Client: The target is a putative Fis-like DNA-binding protein from Gammaproteobacteria.

Target sequence: MTLDASHHQGILDHYVAHEAGREPLRDCVREAVEHYFAQMSDHDISGLYQMVISETEQPLLETVMLQTRGNQSKAAQILGISRSTLRKKLAQYDLD

Starting nanobody, numbered sequentially along the chain: EVQLVESGGGLVQAGGSLRLSCVASGITRKKKILAWYRQPPGNERDWVATILRGLARYADSVKGRFTVSRDNAKNTLYLQMNSLEPEDTATYYCWDAWHDIWGQGTLVTVSS

This is the structural model for those sequences.
């Protein structure tokens, strides 16, 4: 069965909510960002976009590379990106 | 160029332990994803373990008995094999995922 983007999002929400009482991914990110702002109430905030993206993207890449046993072509396929893009991202996070 | 050389194989009785080493030679910083595979006599090469920096995954058949680790100062990947069984008898290979390079292998024989 081929899944569209909205179907994939529903599956991700369901899967996360069912694993050991864990929250959906988007709620985890929201809570983390809200907590960050609460701790920085009187301070200038910068770099949040890159911080959140890197904290999410790095474990995604690590997990998929381990799952595929280092197979870059299979990992790229699972991630929905090109092998060239995957190799660039792996280098960015010092995972090459 | 990158070369991988395995060592530490040998004959061991069931229940015993061995520690395999894989030394990477050549100058590269691209060795974060390394793996151990094994090829039992007359069979296909089977996955044993993969390490990504400090994170590791293992085949179900070796979980709890084998541990993969690395010493970056020595450019060496290790496979600690405990509670060995006759079914662990194989030629063990290390694999560099980034360069797609294999070592020549080291033979492990586990006798009953």
């Amino acid at each position: 069965m081929t899944l569209d983007a909205s179907h994939h999002q529903g599956i991700l929400d369901h899967y996360v909510a069912h694993e050991a009482g864990r929250e959906p991914l988007r709620d985890c990110v929201r809570e983390a960002v809200e907590h960050y702002f609460a701790q920085m109430s009187d301070h200038d905030i910068s770099g949040l976009y890159q911080m959140v993206i890197s904290e999410t993207e790095q474990p995604l890449l690590e997990t998929v590379m381990l799952q595929t046993r280092g197979n870059q072509s299979k990992a790229a396929q699972i991630l929905g990106i090109s092998r060239s893009t995957l190799r660039k991202k792996l280098a960015q996070y010092d995972l090459d | 160029e990158v070369q991988l050389v395995e060592s530490g194989g040998g004959l061991v009785q069931a229940g015993g332990s061995l520690r395999l080493s894989c030394v990477a030679s050549g100058i590269t910083r691209k060795k974060k994803i390394l793996a151990w595979y094994r090829q039992p006599p007359g069979n296909e090469r089977d996955w044993v373990a993969t390490i990504l920096r400090g994170l590791a995954r293992y085949a179900d058949s070796v979980k709890g008995r084998f541990t993969v680790s690395r010493d970056n100062a020595k450019n060496t990947l290790y496979l600690q094999m405990n509670s060995l069984e006759p079914e662990d008898t194989a030629t063990y290979y290390c694999w560099d995922a980034w360069h797609d390079i294999w070592g020549q292998g080291t033979l492990v024989t586990v006798s009953s």

Consultant: Every structure and outcome here is a prediction, and none comes from measurement.

Client: The first variant makes the binder replacements Arg29Gly, Ala56Thr and Trp98Tyr. Arg29 grazes target Asp96, Ala56 has no lasting contact, and Trp98 in CDR3 rests against target Arg87, Leu90 and Asp96. Is it worse at binding than the starting design?

Consultant: No, it's predicted to be better and becomes the baseline. Tyr98 keeps that packing and adds backbone-mediated hydrogen bonds with target Gln72 and Arg87. Binder Ala97 also bonds to Gln72, and binder Arg53 gains a salt bridge to target Glu62, although CDR1 loses bonds to target Asp96. The smaller ring may let CDR3 settle closer, but Gly29 and Thr56 could contribute despite making no steady contact.

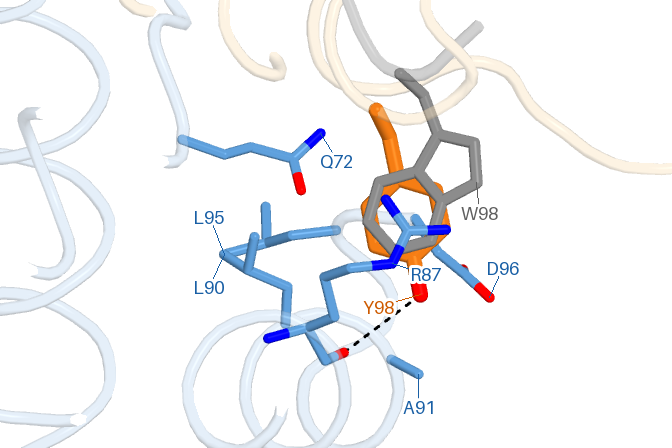
Trp98Tyr near target Gln72, Arg87, Leu90 and Asp96, with the old side chain gray, the new one orange and target residues blue. Here and below, any dashes link polar atoms that lie close in one sampled model; the text follows the consensus of the predictions, so the two can differ.

Client: Binder Lys32 forms a salt bridge with target Asp94, Arg53 forms one with target Glu62, and Arg57 leans on target Leu66. Does Lys32Tyr with Arg53Val and Arg57Trp improve binding over the baseline?

Consultant: No, predicted binding declines sharply, and no reliable docking emerges. Losing two salt bridges while adding two bulky rings may be responsible.

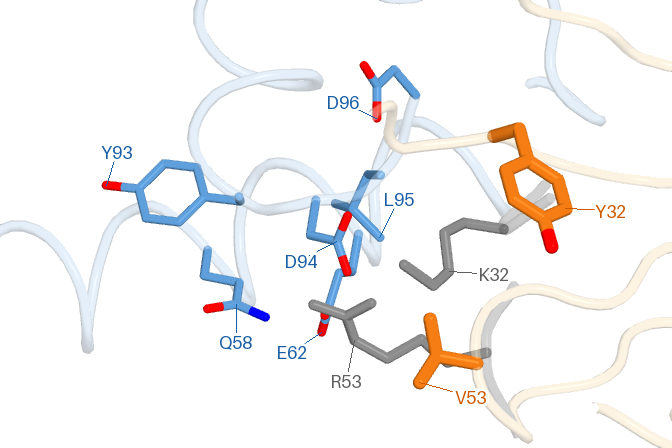
Arg53Val and Lys32Tyr, overlaid on the baseline pose near target Glu62, Tyr93 and Asp94.

Client: In CDR2, Leu52 touches target Glu62, Leu66 and Leu95, and Leu55 also meets Leu66. Binder Tyr98 bonds with target Gln72 and Arg87. How would you describe the impact of Leu52Gln, Leu55Thr and Tyr98Arg?

Consultant: Strongly negative, by prediction, with the binder's placement left uncertain. Polar side chains may cover the target's leucines poorly, and Arg98 could repel target Arg87, but these effects can't be separated.

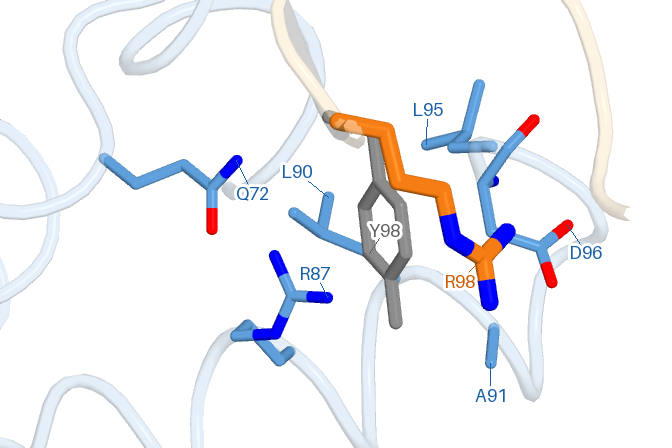
Tyr98Arg, overlaid on the baseline pose near target Gln72, Arg87 and Leu90.

Client: In what direction, if any, does Leu52Pro alone move binding, given that leucine's packing against target Glu62, Leu66 and Leu95?

Consultant: Steeply downward in the predictions, which give no convincing complex. Proline restricts the backbone and lacks an amide hydrogen, so it may distort CDR2 as well as reduce packing.

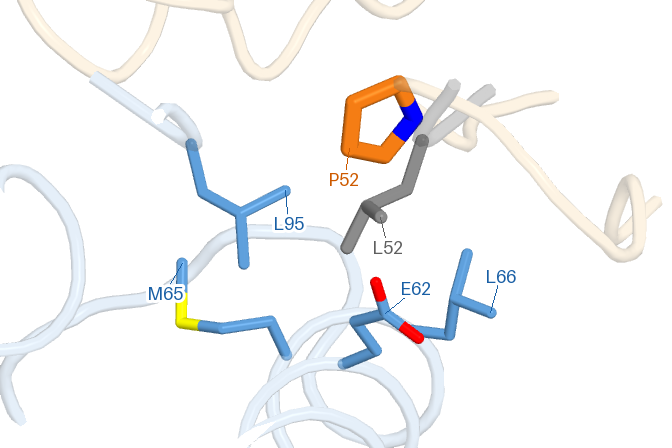
Leu52Pro, overlaid on the baseline pose near target Glu62, Met65, Leu66 and Leu95.

Client: In CDR1, Lys32 pairs with target Asp94 and Ile33 sits on target Met65, while CDR3's Tyr98 lies against target Arg87 and Leu90. Is Lys32Met with Ile33Gln and Tyr98Phe an upgrade?

Consultant: No, a large predicted downgrade, without a dependable binding mode. Phenylalanine removes only a hydroxyl, but a charge and a hydrophobic side chain go too, so this doesn't show that the hydroxyl is essential.

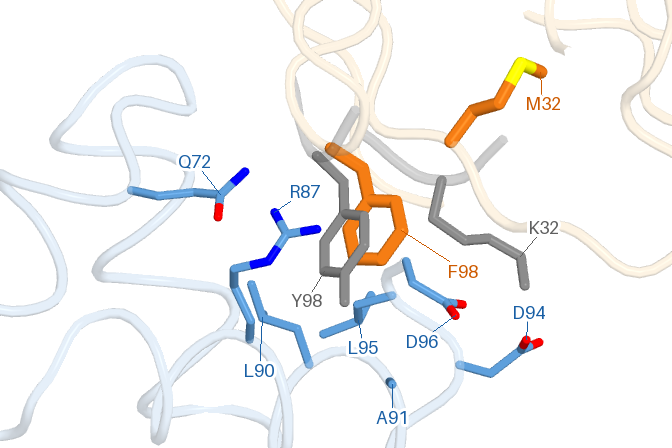
Tyr98Phe and Lys32Met, overlaid on the baseline pose near target Arg87, Leu90 and Asp94.

Client: Ile33Leu, Arg57Ile and Tyr98Pro change residues touching target Met65, Leu66 and Arg87, respectively. Is this variant worse than the baseline?

Consultant: Yes, it's predicted to be far worse, and its contacts can't be trusted. Proline removes the ring and could disturb CDR3's backbone hydrogen bonds, though the other replacements may share the blame.

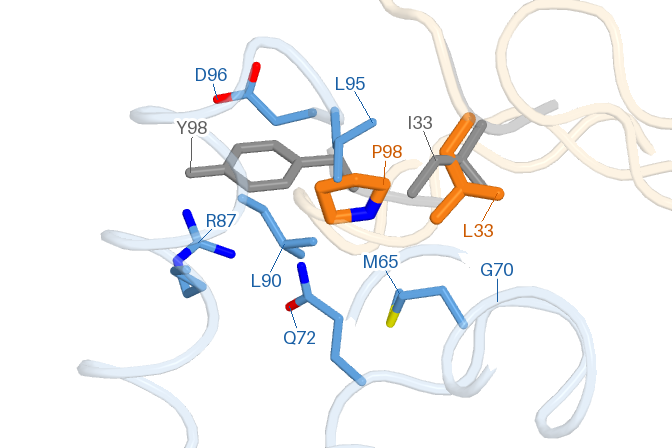
Tyr98Pro and Ile33Leu near target Met65, Gln72, Arg87 and Leu90.

Client: Binder Lys30 only brushes target Asp96, whereas Leu52 covers target Leu66 and Leu95, and Tyr98 covers target Leu90. Does combining Lys30Tyr, Leu52Asp and Tyr98Val improve binding?

Consultant: No, computed binding falls a long way, and the binder finds no clear seat. Asp52 would put a negative charge beside target Glu62 and two leucines, which plausibly compounds the loss of the ring at 98.

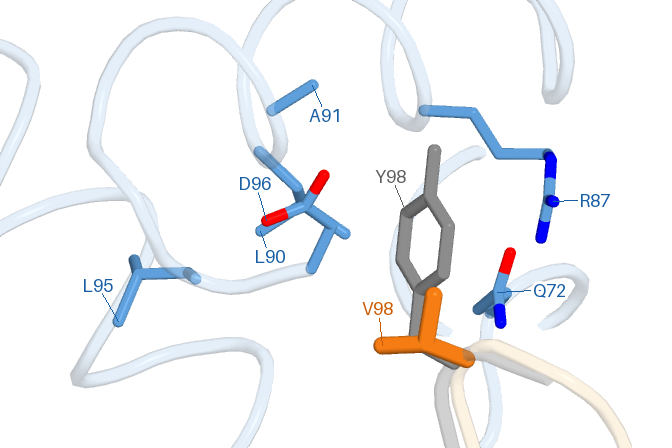
Tyr98Val, overlaid on the baseline pose near target Gln72, Arg87 and Leu90.

Client: What is the impact of Tyr98Leu alone? The tyrosine lies against target Arg87, Leu90 and Asp96.

Consultant: Very negative, most likely, as no credible complex is predicted. Hydrophobicity alone seems insufficient here. A flat ring may fit along the target's arginine and leucine in a way a branched chain cannot.

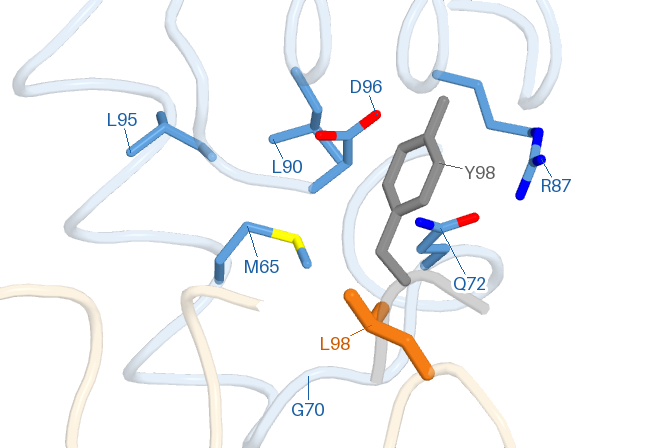
Tyr98Leu near target Gln72, Arg87, Leu90 and Asp96.

Client: Which way does Tyr98Ile move binding? Besides that packing, the tyrosine's backbone bonds with target Gln72 and Arg87.

Consultant: Far downward, according to the prediction, again with no settled arrangement. Tryptophan and tyrosine both support docking while leucine and isoleucine don't, suggesting an aromatic preference.

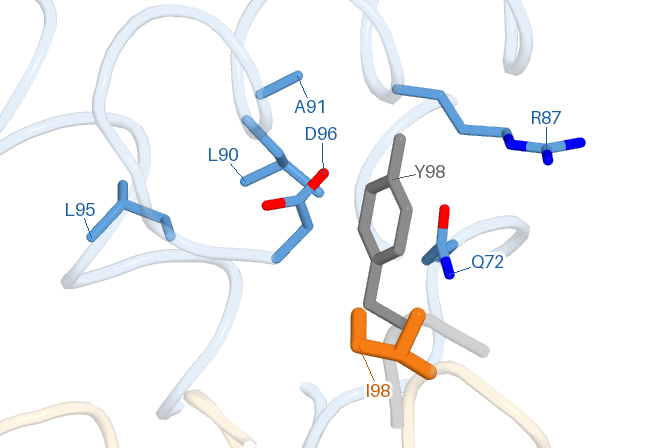
Tyr98Ile near target Gln72, Arg87, Leu90 and Ala91.

Client: Is Ile33Leu with Leu55Gln and Tyr98Pro an upgrade? The old residues meet target Met65, Leu66 and Arg87, respectively.

Consultant: No, a severe computed downgrade, leaving the interface undefined. It shares Ile33Leu and Tyr98Pro with an earlier poor variant. Losing the ring may be enough to explain both, although neither isolates it.

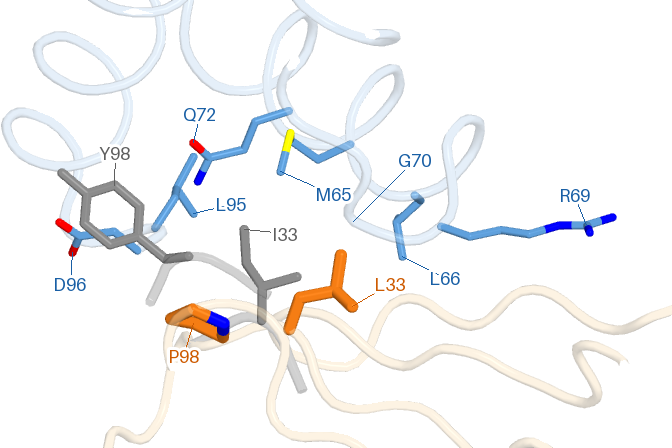
Tyr98Pro and Ile33Leu near target Met65, Leu66, Gly70 and Gln72.

Client: Binder Lys31 skims target Asp96, Arg53 bonds to target Glu62 and Tyr93, and Arg57 rests on target Leu66. Is the variant with Lys31Thr, Arg53Tyr and Arg57Tyr worse than the baseline?

Consultant: Yes, it's expected to be much worse, and it can't be placed with confidence. Three positive charges disappear from a binder facing several acidic residues, and rigid rings may fit poorly where flexible arginines do.

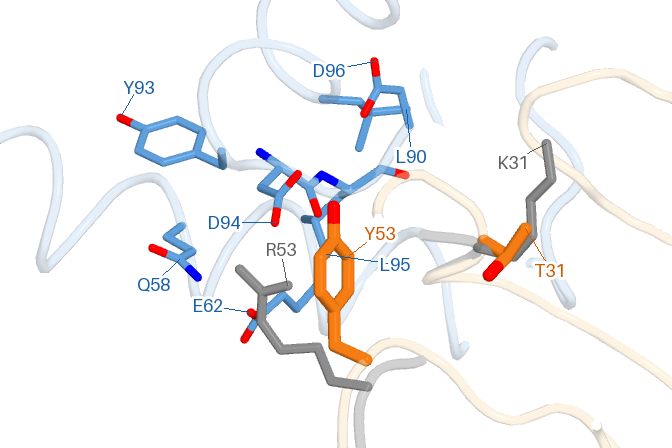
Arg53Tyr and Lys31Thr, overlaid on the baseline pose near target Glu62, Tyr93 and Asp96.

Client: Does Arg53Asn alone improve binding? The arginine has its salt bridge to target Glu62, bonds to the backbone of target Tyr93 and touches target Leu95.

Consultant: Yes, predicted binding improves, and this becomes the baseline. Asn53 hydrogen-bonds to Glu62 and nestles against it. Binder Lys31 gains packing with target Asp94 and Leu95, and Lys32 with target Asp96. A short polar side chain may satisfy the glutamate while leaving CDR1 room to approach.

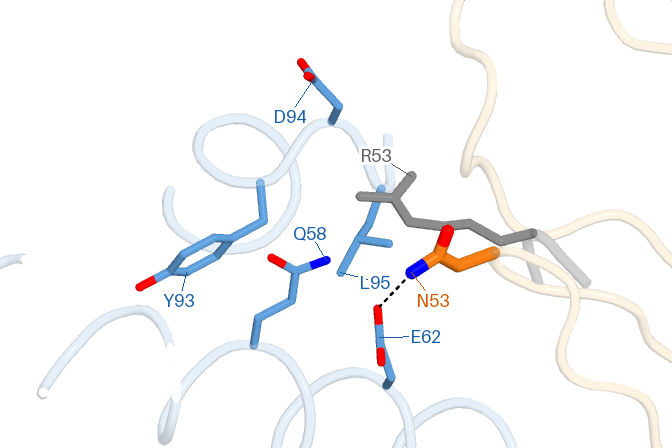
Arg53Asn near target Gln58, Glu62, Tyr93 and Leu95.

Client: How would you describe the impact of Arg57Asp, where the arginine lies against target Leu66?

Consultant: Negligible, by prediction, so the baseline keeps Arg57. Asp57 still touches Leu66, while binder Leu55 loses contact with target Glu62 and Leu66. Tolerating a charge reversal suggests that position 57 doesn't rely on being positive.

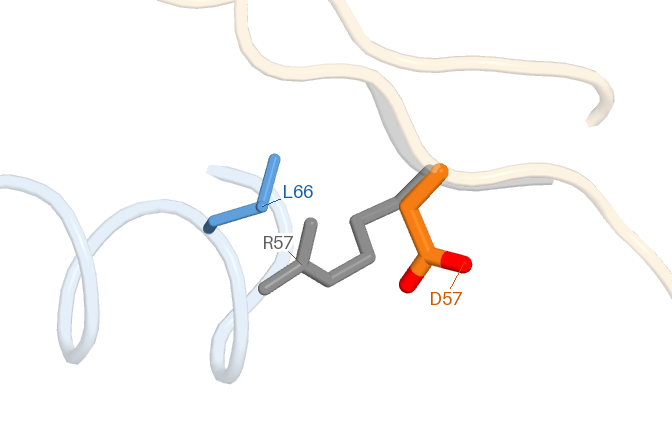
Arg57Asp beside target Leu66.

Client: Binder Asn53 touches and hydrogen-bonds to target Glu62. In what direction, if any, does Asn53Tyr move binding?

Consultant: Sharply downward in the modelling, with no trustworthy docking. This spot accommodates flexible arginine and prefers small asparagine, so a stiff, bulky ring probably crowds it.

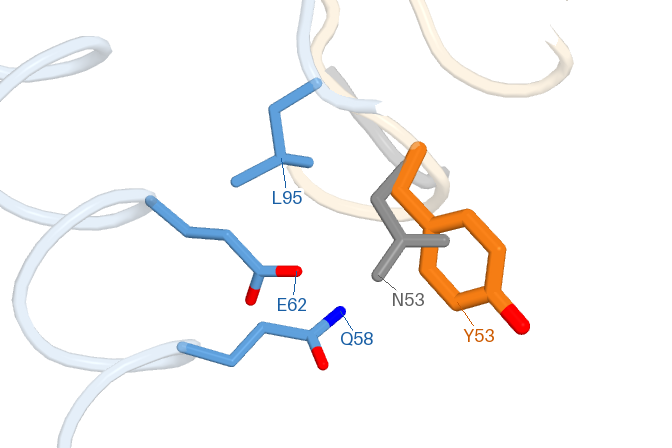
Asn53Tyr near target Gln58, Glu62 and Leu95.

Client: Binder Leu52 still sits among target Glu62, Leu66 and Leu95. Is Leu52Val an upgrade?

Consultant: Yes, a predicted upgrade, and the new baseline. Val52 keeps target Glu62 and Leu66 and trades Leu95 for Met65. Binder Thr50 now reaches target Arg69, and binder Arg57 bonds to the backbone of target Gln67, though it also nears Arg69's like charge. Binder Leu55 and Lys32 lose some packing. The shorter hydrophobic side chain may seat CDR2 more snugly on the target helix.

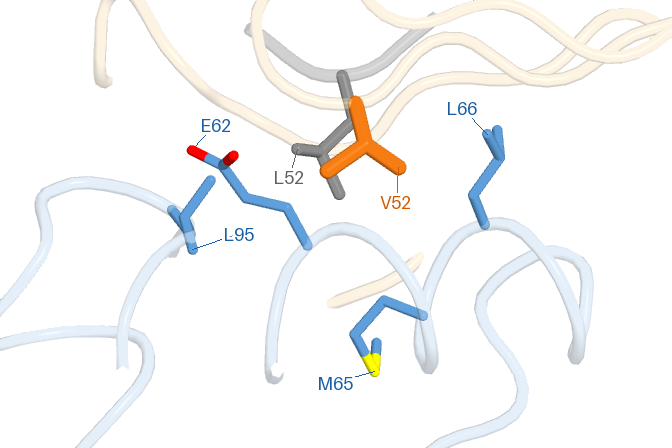
Leu52Val near target Glu62, Met65, Leu66 and Leu95.

Client: Binder Gly29 has no stable contact, Lys32 now bonds to the backbone of target Asp96, and Arg57 contacts target Leu66 and Gln67, close to Arg69. Does Gly29Arg with Lys32Pro and Arg57Asp improve on the baseline?

Consultant: Yes, computed binding improves, and all three carry forward. Arg29 and Pro32 only brush the target's tail, but binder Lys30 gains packing with target Asp94 and a salt bridge to Asp96, and binder Lys31 bonds to the backbone of target Tyr93. Asp57 keeps target Leu66 without the like-charge pairing, while binder Tyr98 loses its bond to the backbone of target Arg87. Proline may orient the neighboring lysines and aspartate may relieve repulsion, but no replacement can be credited individually.

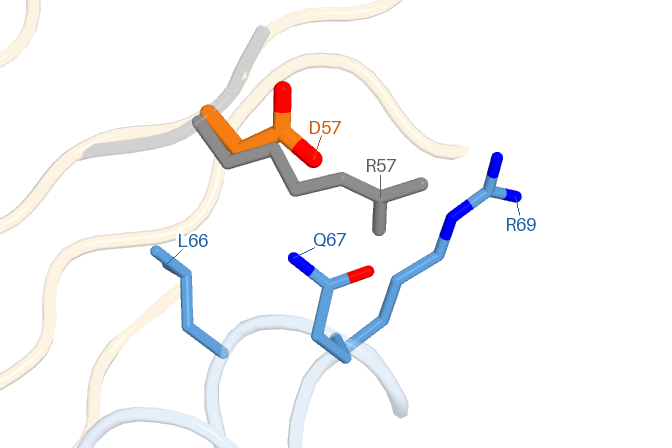
Arg57Asp near target Leu66, Gln67 and Arg69.

Client: Binder Val52 now rests on target Glu62 and Leu66. What impact does Val52Met have?

Consultant: A negative one, by prediction, so valine stays. Met52 keeps both contacts and adds target Met65, and binder Tyr98 regains its bond to the backbone of target Arg87. However, binder Asn53 loses its packing with target Glu62. The longer chain may nudge its neighbor away, outweighing the added contacts.

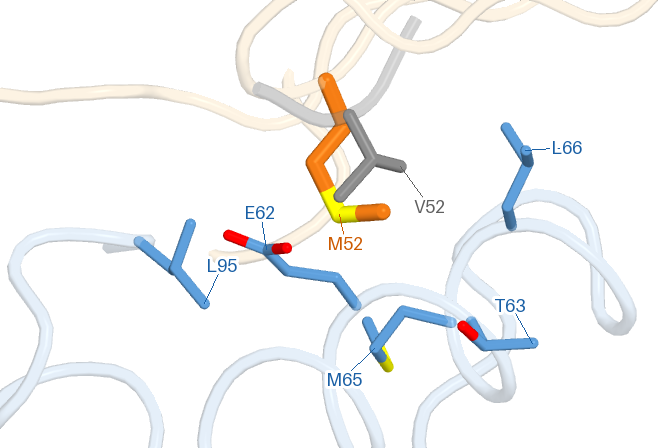
Val52Met near target Glu62, Met65, Leu66 and Leu95.

Client: Which design is best overall?

Consultant: The one carrying Lys32Pro, Leu52Val, Arg53Asn, Ala56Thr, Arg57Asp and Trp98Tyr, with position 29 back to arginine. It is predicted to bind far better than the start, with a confidently modelled interface.

Final sequence: EVQLVESGGGLVQAGGSLRLSCVASGITRKKPILAWYRQPPGNERDWVATIVNGLTDYADSVKGRFTVSRDNAKNTLYLQMNSLEPEDTATYYCWDAYHDIWGQGTLVTVSS

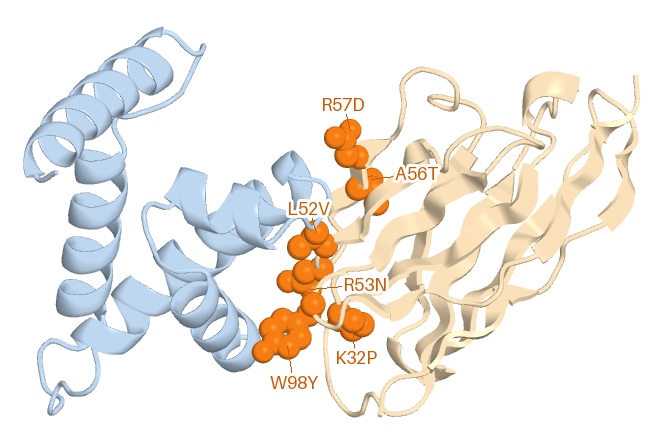
The whole final complex, with the target pale blue, the binder pale orange and side chains that differ from the start as orange spheres.

Client: What does this target want from a binder?

Consultant: In CDR3, the predictions favor an aromatic residue at 98, with tyrosine in the best design, lying against target Arg87, Leu90 and Asp96. The backbones of binder Ala97 and Tyr98 hydrogen-bond to target Gln72.

In CDR2, they favor compact side chains: hydrophobic valine at 52 against target Glu62 and Leu66, and polar asparagine at 53 bonding to Glu62. Position 57 accepts either charge, although aspartate avoids a positive charge near target Arg69.

In CDR1, the favored design presents Lys30 and Lys31 to the target's acidic tail, around Asp94 and Asp96, and Ile33 to target Met65. Binder Trp47 and Trp95 cover target Arg69 and Gly70, respectively. None of these binder residues is replaced alone, so their importance is inferred from contacts.

The predictions argue against leucine or isoleucine at 98, tyrosine at 53, and proline or, less severely, methionine at 52. Polar residues at 52 and other nonaromatic residues at 98 also look unfavorable, though that evidence comes only from combined replacements.